# Nanobody edits against a DUF4440 domain-containing protein

Target, a bacterial DUF4440 domain-containing protein: MTPATIPQGFRDTNRIFEEEVVGKGDFAALARVYTNDATILPPGAGMITGLAPIQEFWKQAAVALGVKSLLLHSLSVEVLGDTAYEIGRAEIVTAGDPMNVKYVVVWKHDGASWKWHVDIWNAAS

Starting nanobody, numbered sequentially along the chain: QVQLQESGGGLVQAGGSLRLTCALSERTDRILLLGWFRQPPGKEREFVASLIVPFGYPHYTDSVKGRFTISRDNAENTLYLQMNSLKTEDTAVYYCAARELSLSPSAEPKIYWGQGTQVTVSS

Here is the predicted structure of the unmutated complex.
Amino acid sequence: MTPATIPQGFRDTNRIFEEEVVGKGDFAALARVYTNDATILPPGAGMITGLAPIQEFWKQAAVALGVKSLLLHSLSVEVLGDTAYEIGRAEIVTAGDPMNVKYVVVWKHDGASWKWHVDIWNAAS
Amino acid sequence: QVQLQESGGGLVQAGGSLRLTCALSERTDRILLLGWFRQPPGKEREFVASLIVPFGYPHYTDSVKGRFTISRDNAENTLYLQMNSLKTEDTAVYYCAARELSLSPSAEPKIYWGQGTQVTVSS
């Protein structure tokens, strides 16, 4: 798989998640990452829909993981008008052993920015 | 409300293996942590292993790393602890536990405990 050219709008949104949400613990910033009606699909757990429940999920997950930092790596991106999908992986530094996940994010453009609309991940191996 | 029931304990020779099972009373999509704890004779309950459910991320206390494996069968709503290379120091009552994922800022997350299963490792 060759590296994709990532539109700057995707990088802007991913940087908010990496730096503000994870790096600063500012979970209110998830409003600039996810659409209001987004869905996340954590492995082994039920789907979570809506910005407010997704914010609560990440607050608790960050504590449970002891997350220190997270780096997103886009592997491929397909843009189809105001919708896109991204396949990527994340490197996560925790209080314990580091972990890696692979993910798919469905993106939507809301007229102002690109945001995560559907987000699914599981362990890299 | 989730109920937990352990099974699979028993008497085993040092070097042997046991597999503990924890049945959850209902499938729930609101569990953040699943875990195993143990209480050795005359000691306080201590952490053994956990699984951070939404990431499939296991964690182990140092004394069991490489010998114990935590796993989950989501379809059967069951948590496992595979215990290999057992030592007499592993003798304890083993408890499974679940910590709730709260999706409301006003709700306190709940922790549910099983009743325990005895593991006795003889020399």

All structures and binding effects here are computed, not measured in a laboratory.

## The three loops and the target's helices

Trial 1 makes P54A+P105W in the starting design, the first incumbent (the best design so far, replaced only when beaten). In CDR2, binder Pro54 rests on target Phe57 and hydrogen-bonds through its backbone to target Trp121. In CDR3, binder Pro105 touches target Glu56. Is predicted binding stronger or weaker?

Result: Much weaker, and the model cannot place the binder reliably. Losing two prolines may loosen the loops, or tryptophan may be too bulky, but this trial cannot separate the edits.

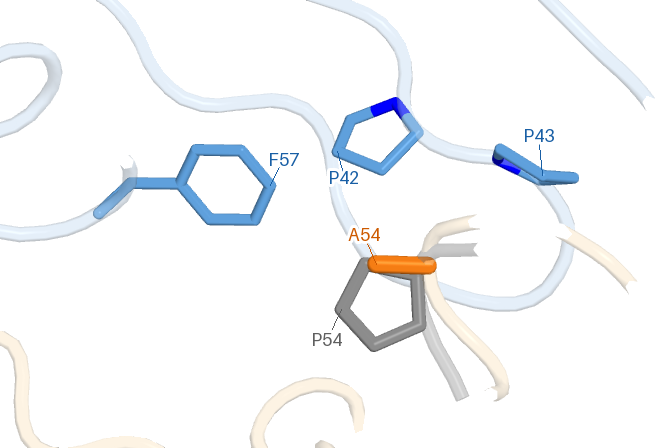
P54A near target Pro42, Pro43 and Phe57, with the old side chain gray, the new one orange and target residues blue. Dashes in these pictures mark polar contacts in a single prediction; the text follows the consensus of the predictions, so the two can differ.

Trial 2 makes L32G in CDR1, where the leucine lies against target Gln60 and Ala64. Where does the variant stand relative to the incumbent in predicted binding?

Result: Far behind, with no dependable docked structure. Glycine removes the side chain and frees the backbone, so leucine's hydrophobic cover of this helix probably matters.

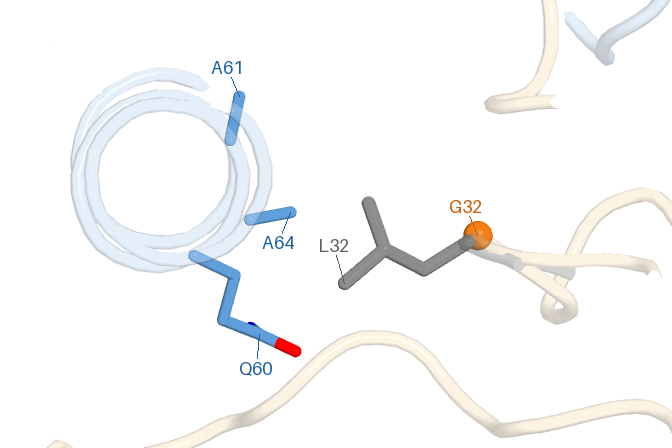
L32G, overlaid on the incumbent's pose, with target Gln60, Ala61 and Ala64.

Trial 3 makes S102Q+L103I in CDR3. The backbone of binder Ser102 hydrogen-bonds to target Gln60, and binder Leu103 sits on target Ile48 and Phe57. Would these edits strengthen predicted binding?

Result: No, it would weaken. Binder Gln102 keeps the backbone bond, but Ile103 leaves the hydrophobic patch and only grazes target Glu56. That lost packing is a plausible cause, though neither edit is tested alone.

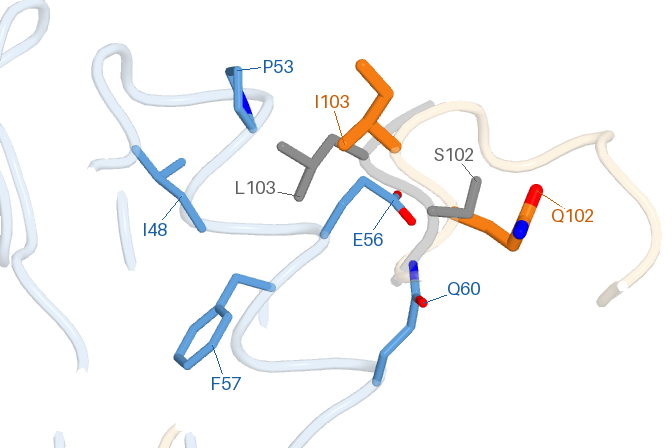
S102Q+L103I with target Ile48, Pro53, Glu56, Phe57 and Gln60.

Trial 4 makes L33Y in CDR1, replacing a leucine that touches target Ala64. How does predicted binding compare with the incumbent's?

Result: It is worse. Binder Tyr33 finds no lasting contact with the target. A broad aromatic ring seems a poorer match than an aliphatic group for alanine's small methyl.

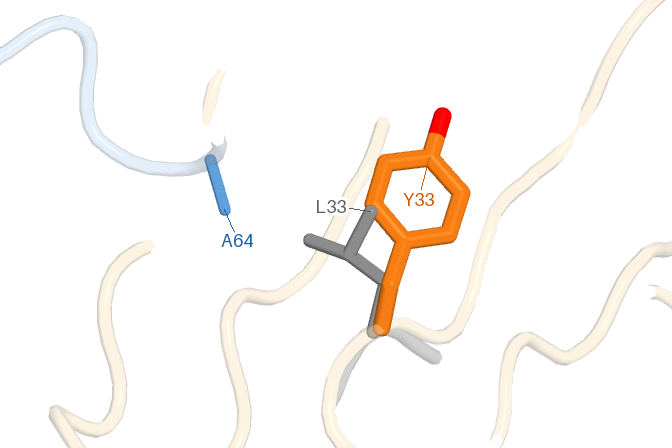
L33Y beside target Ala64.

Trial 5 makes L101R+L103Y in CDR3. Binder Leu101 covers target Phe57 and Gln60, while Leu103 meets target Ile48 and Phe57. Which word fits the predicted binding, stronger or weaker?

Result: Weaker by a wide margin, and the binder's placement becomes uncertain. Together, a charge and a larger, more polar ring probably spoil the hydrophobic cover around target Phe57.

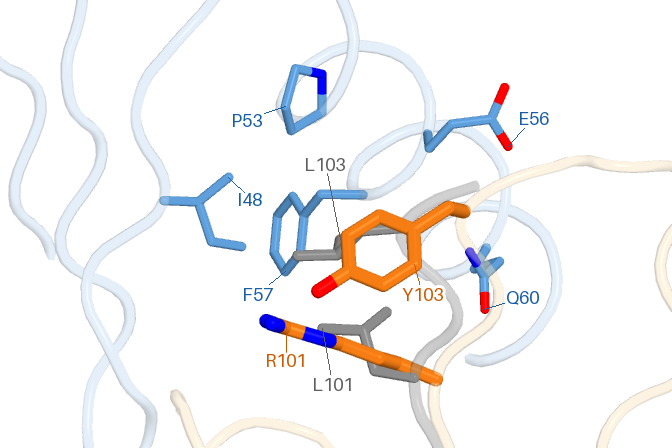
L101R+L103Y, overlaid on the incumbent's pose, with target Ile48, Pro53, Glu56, Phe57 and Gln60.

## CDR1 at target Gly46 and Ala64

Trial 6 makes D29R+L33K. Binder Asp29 rests against Gly46 in a target loop, and binder Leu33 against target Ala64. Is the variant predicted to be ahead of the incumbent, behind it or level?

Result: Behind. Neither new residue holds on to the target. Hydrogen bonds appear from binder Arg30 to the target Met47 backbone and from binder Tyr57 to target Thr94, but apparently do not compensate. Glycine and alanine offer long, positive side chains no charged partner.

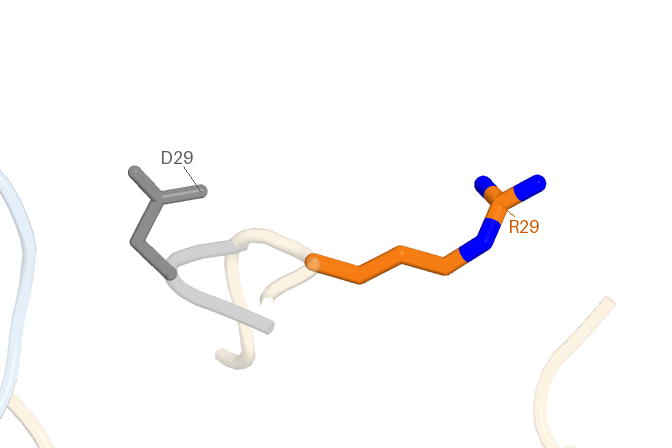
D29R, with the old binder overlaid on the new pose and no target residue near enough to draw.

Trial 7 makes L32K, again replacing the leucine on target Gln60 and Ala64. Would lysine strengthen predicted binding?

Result: No, it would weaken sharply, leaving no trustworthy pose. Since glycine fares similarly, length alone seems insufficient here: the site appears to need a nonpolar side chain.

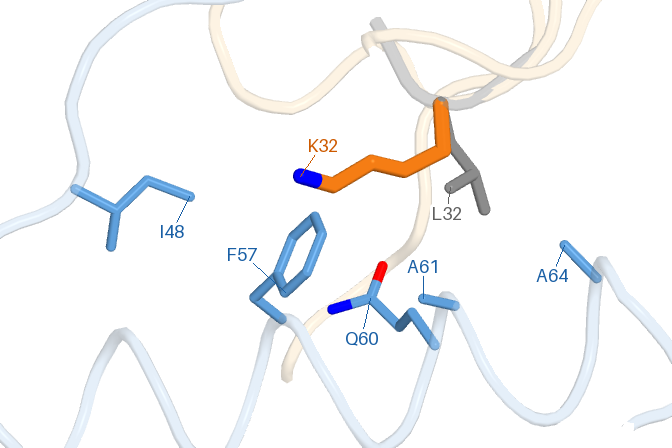
L32K, overlaid on the incumbent's pose, with target Ile48, Phe57, Gln60, Ala61 and Ala64.

Trial 8 makes D29R+L33F, changing the binder residues that touch target Gly46 and Ala64, respectively. How does the variant compare with the incumbent in the prediction?

Result: It binds far worse, and no clear binding mode emerges. It differs from the Trial 6 variant only by phenylalanine for lysine, which, like Trial 4, suggests that position 33 takes a ring poorly.

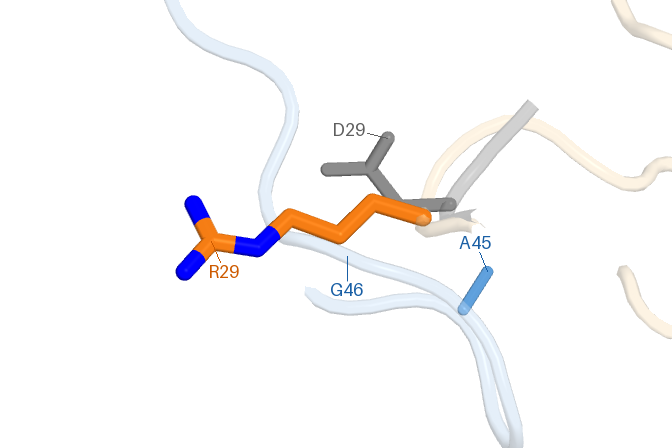
D29R near target Ala45 and Gly46.

Trial 9 makes L33I+I111V. Binder Leu33 touches target Ala64, while Ile111 in CDR3 has no persistent target contact. Is computed binding stronger or weaker?

Result: Stronger, so this variant becomes the incumbent. Binder Ile33 keeps the Ala64 contact, Val111 stays off the target, and binder Tyr57 gains a hydrogen bond to target Thr94. A compact aliphatic residue seems to suit position 33, but either edit could be responsible.

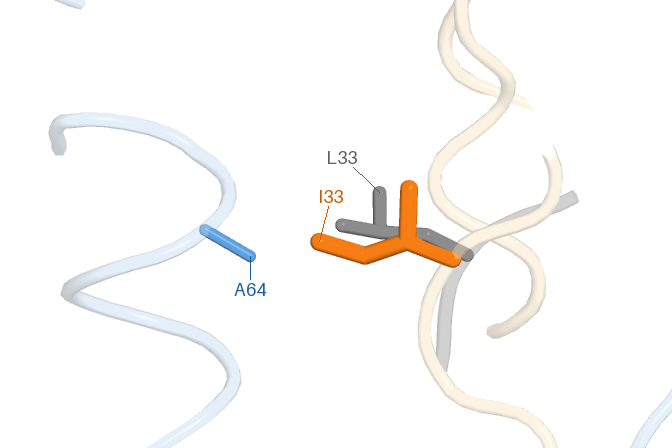
L33I beside target Ala64.

## CDR2 and its neighbouring loops

Trial 10 makes F55I+Y57K in CDR2. Binder Phe55 nestles among target Phe57, Trp58, Ala61, Leu65, Met99 and Trp121. Binder Tyr57 lies on target Leu65, Asp97 and Met99, hydrogen-bonding to Thr94 and the Asp97 backbone. Where does the variant stand in predicted binding?

Result: Far behind the incumbent, without a credible docked arrangement. Isoleucine probably underfills the hydrophobic pocket, and lysine lacks tyrosine's flat ring and hydroxyl. Their separate costs are unknown.

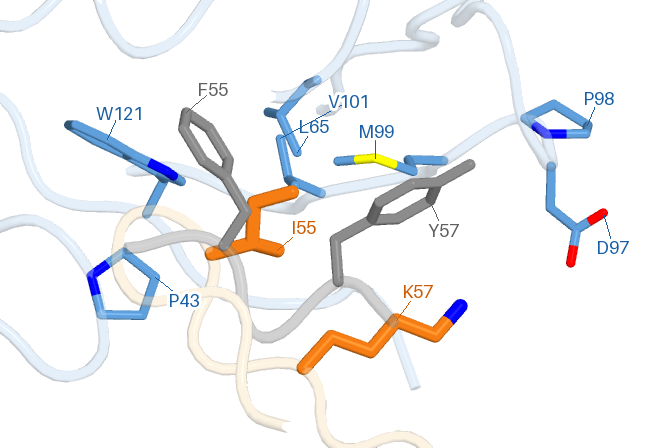
F55I+Y57K with target Pro43, Leu65, Asp97, Pro98, Met99, Val101 and Trp121.

Trial 11 makes D29A+L32N+I52L. Binder Asp29 touches target Gly46 and shares a backbone-to-backbone hydrogen bond with it. Binder Leu32 meets target Gln60 and Ala64, and Ile52 in CDR2 meets target Ala64 and Leu65. Would predicted binding get stronger?

Result: No, it would fall steeply, and the model settles on no reliable pose. Polar Asn32 is a likely contributor, given Trials 2 and 7, though the other edits may also matter.

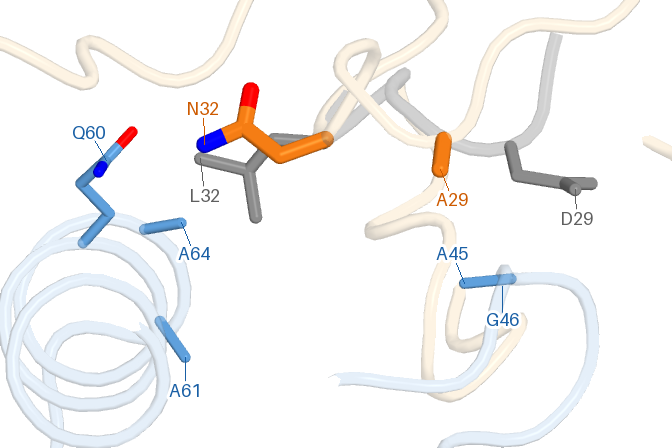
D29A+L32N, overlaid on the incumbent's pose, with target Ala45, Gly46, Gln60, Ala61 and Ala64.

Trial 12 makes R30Y in CDR1, where the arginine has no consistent target contact. How does modelled binding compare with the incumbent's?

Result: It is about the same, and the edit is not kept. Binder Tyr30 does not engage the target either, which probably explains the indifference.

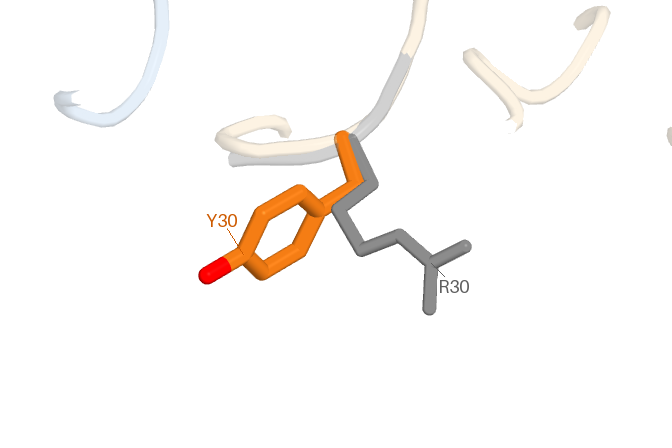
R30Y, with no target residue near enough to draw.

Trial 13 makes I52V, shortening the binder side chain that lies on target Ala64 and Leu65. Is predicted binding stronger or weaker?

Result: Stronger, and I52V joins the incumbent. Valine keeps both contacts, and binder His59 gains a hydrogen bond to the target Ala64 backbone. Removing one carbon may let CDR2 settle more comfortably against the helix.

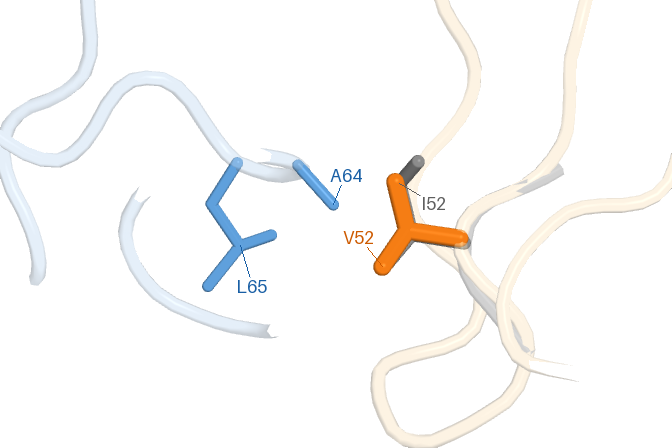
I52V beside target Ala64 and Leu65.

Trial 14 makes P54V+Y57N+L103F. Binder Pro54 touches target Phe57 and bonds through its backbone to Trp121. Binder Tyr57 spans target Leu65, Thr94, Asp97 and Met99, with hydrogen bonds to Thr94 and the Asp97 backbone. Binder Leu103 now rests on target Ile48 and Pro53. Where does the prediction place this variant?

Result: Far behind the incumbent. Binder Val54 keeps proline's contacts and adds target Pro42, but Asn57 retains only target Met99, and Phe103 trades target Ile48 for Glu56. Binder Leu32 and Val52 also lose target Ala64, and binder Phe55 loses target Phe57. The combination seems to unseat much of the interface.

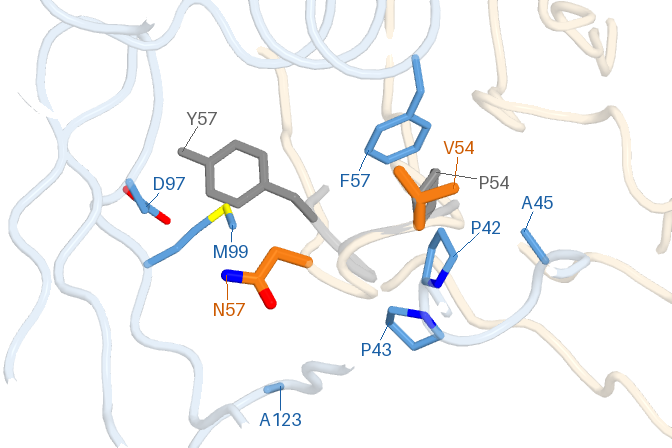
P54V+Y57N with target Pro42, Pro43, Ala45, Phe57, Asp97, Met99 and Ala123.

Trial 15 makes L32N+P54M. Binder Leu32 covers target Gln60 and Ala64, while binder Pro54 contacts target Phe57 and Trp121. Would the pair strengthen predicted binding?

Result: No, it would weaken greatly, with no convincing placement. Every variant lacking Leu32 has behaved this way, so methionine's own effect cannot be judged.

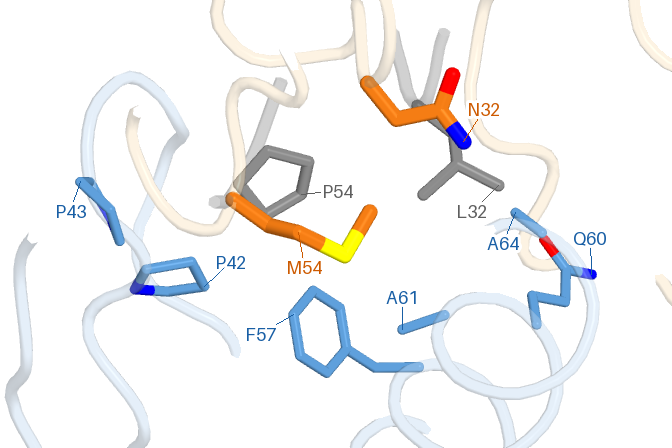
L32N+P54M with target Pro42, Pro43, Phe57, Gln60, Ala61 and Ala64.

Trial 16 makes R30Y+P54A+G56E. Binder Arg30 and Gly56 have no stable target contacts, and Pro54 has its packing on target Phe57 and backbone bond to Trp121. How does predicted binding compare with the incumbent's?

Result: It is better, and all three edits are kept. Binder Tyr30 now lies on target Gly46 and hydrogen-bonds to the Met47 backbone. Binder Ala54 preserves proline's contacts and adds target Pro42. Binder Glu56 makes no lasting contact, and the His59 bond to target Ala64 disappears.

No edit can take sole credit. R30Y alone was neutral in an earlier incumbent, so its new contacts appear to depend on context. Alanine's acceptance here casts suspicion on P105W in Trial 1, although the backgrounds differ.

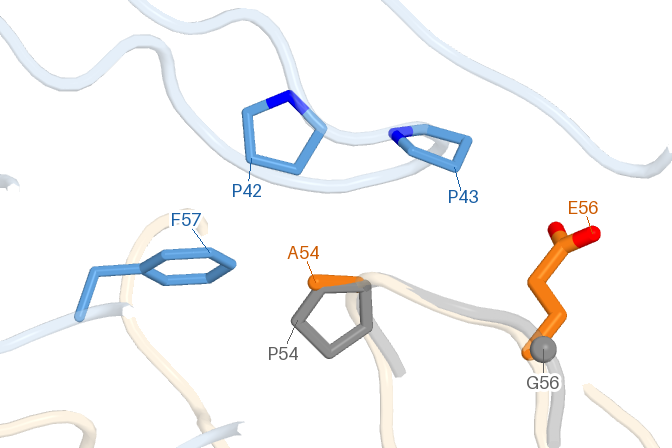
P54A+G56E near target Pro42, Pro43 and Phe57.

## What this target wants from a binder

The best design overall carries R30Y+L33I+I52V+P54A+G56E+I111V. It is predicted to bind far better than the start, with a confidently modelled interface.

Final sequence: QVQLQESGGGLVQAGGSLRLTCALSERTDYILILGWFRQPPGKEREFVASLVVAFEYPHYTDSVKGRFTISRDNAENTLYLQMNSLKTEDTAVYYCAARELSLSPSAEPKVYWGQGTQVTVSS

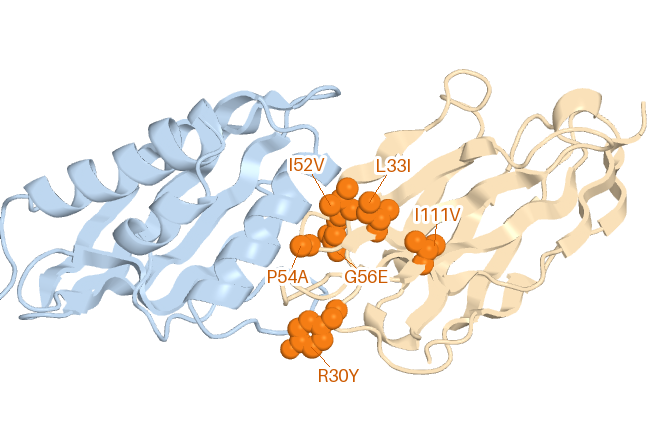
The whole final complex, with the target pale blue, the binder pale orange and side chains that differ from the start as orange spheres.

The predictions favor hydrophobic cover of the target's helical face. That means leucine at binder position 32, compact aliphatic residues such as Ile33 and Val52 by target Ala64, and binder Leu101 and Leu103 over target Phe57, Ile48 and Pro53. They also favor aromatics in CDR2, though these were only changed in combination: binder Phe55 fills the pocket by target Trp58 and Trp121, and binder Tyr57 pairs packing with hydrogen bonds to target Thr94 and Asp97.

Hydrogen bonds involving backbone atoms complete the modelled interface, linking binder Asp29, Tyr30, Ala54, Arg72 and Ser102 to target Gly46, Met47, Trp121, Gly44 and Gln60, respectively. Position 54 can be small, provided it keeps that bond.

The predictions argue most clearly against glycine or polar residues at binder position 32 and rings at 33. With less certainty, they disfavor positive charges at 29, 33, 57 and 101, and giving up Phe55, Tyr57 or Leu103.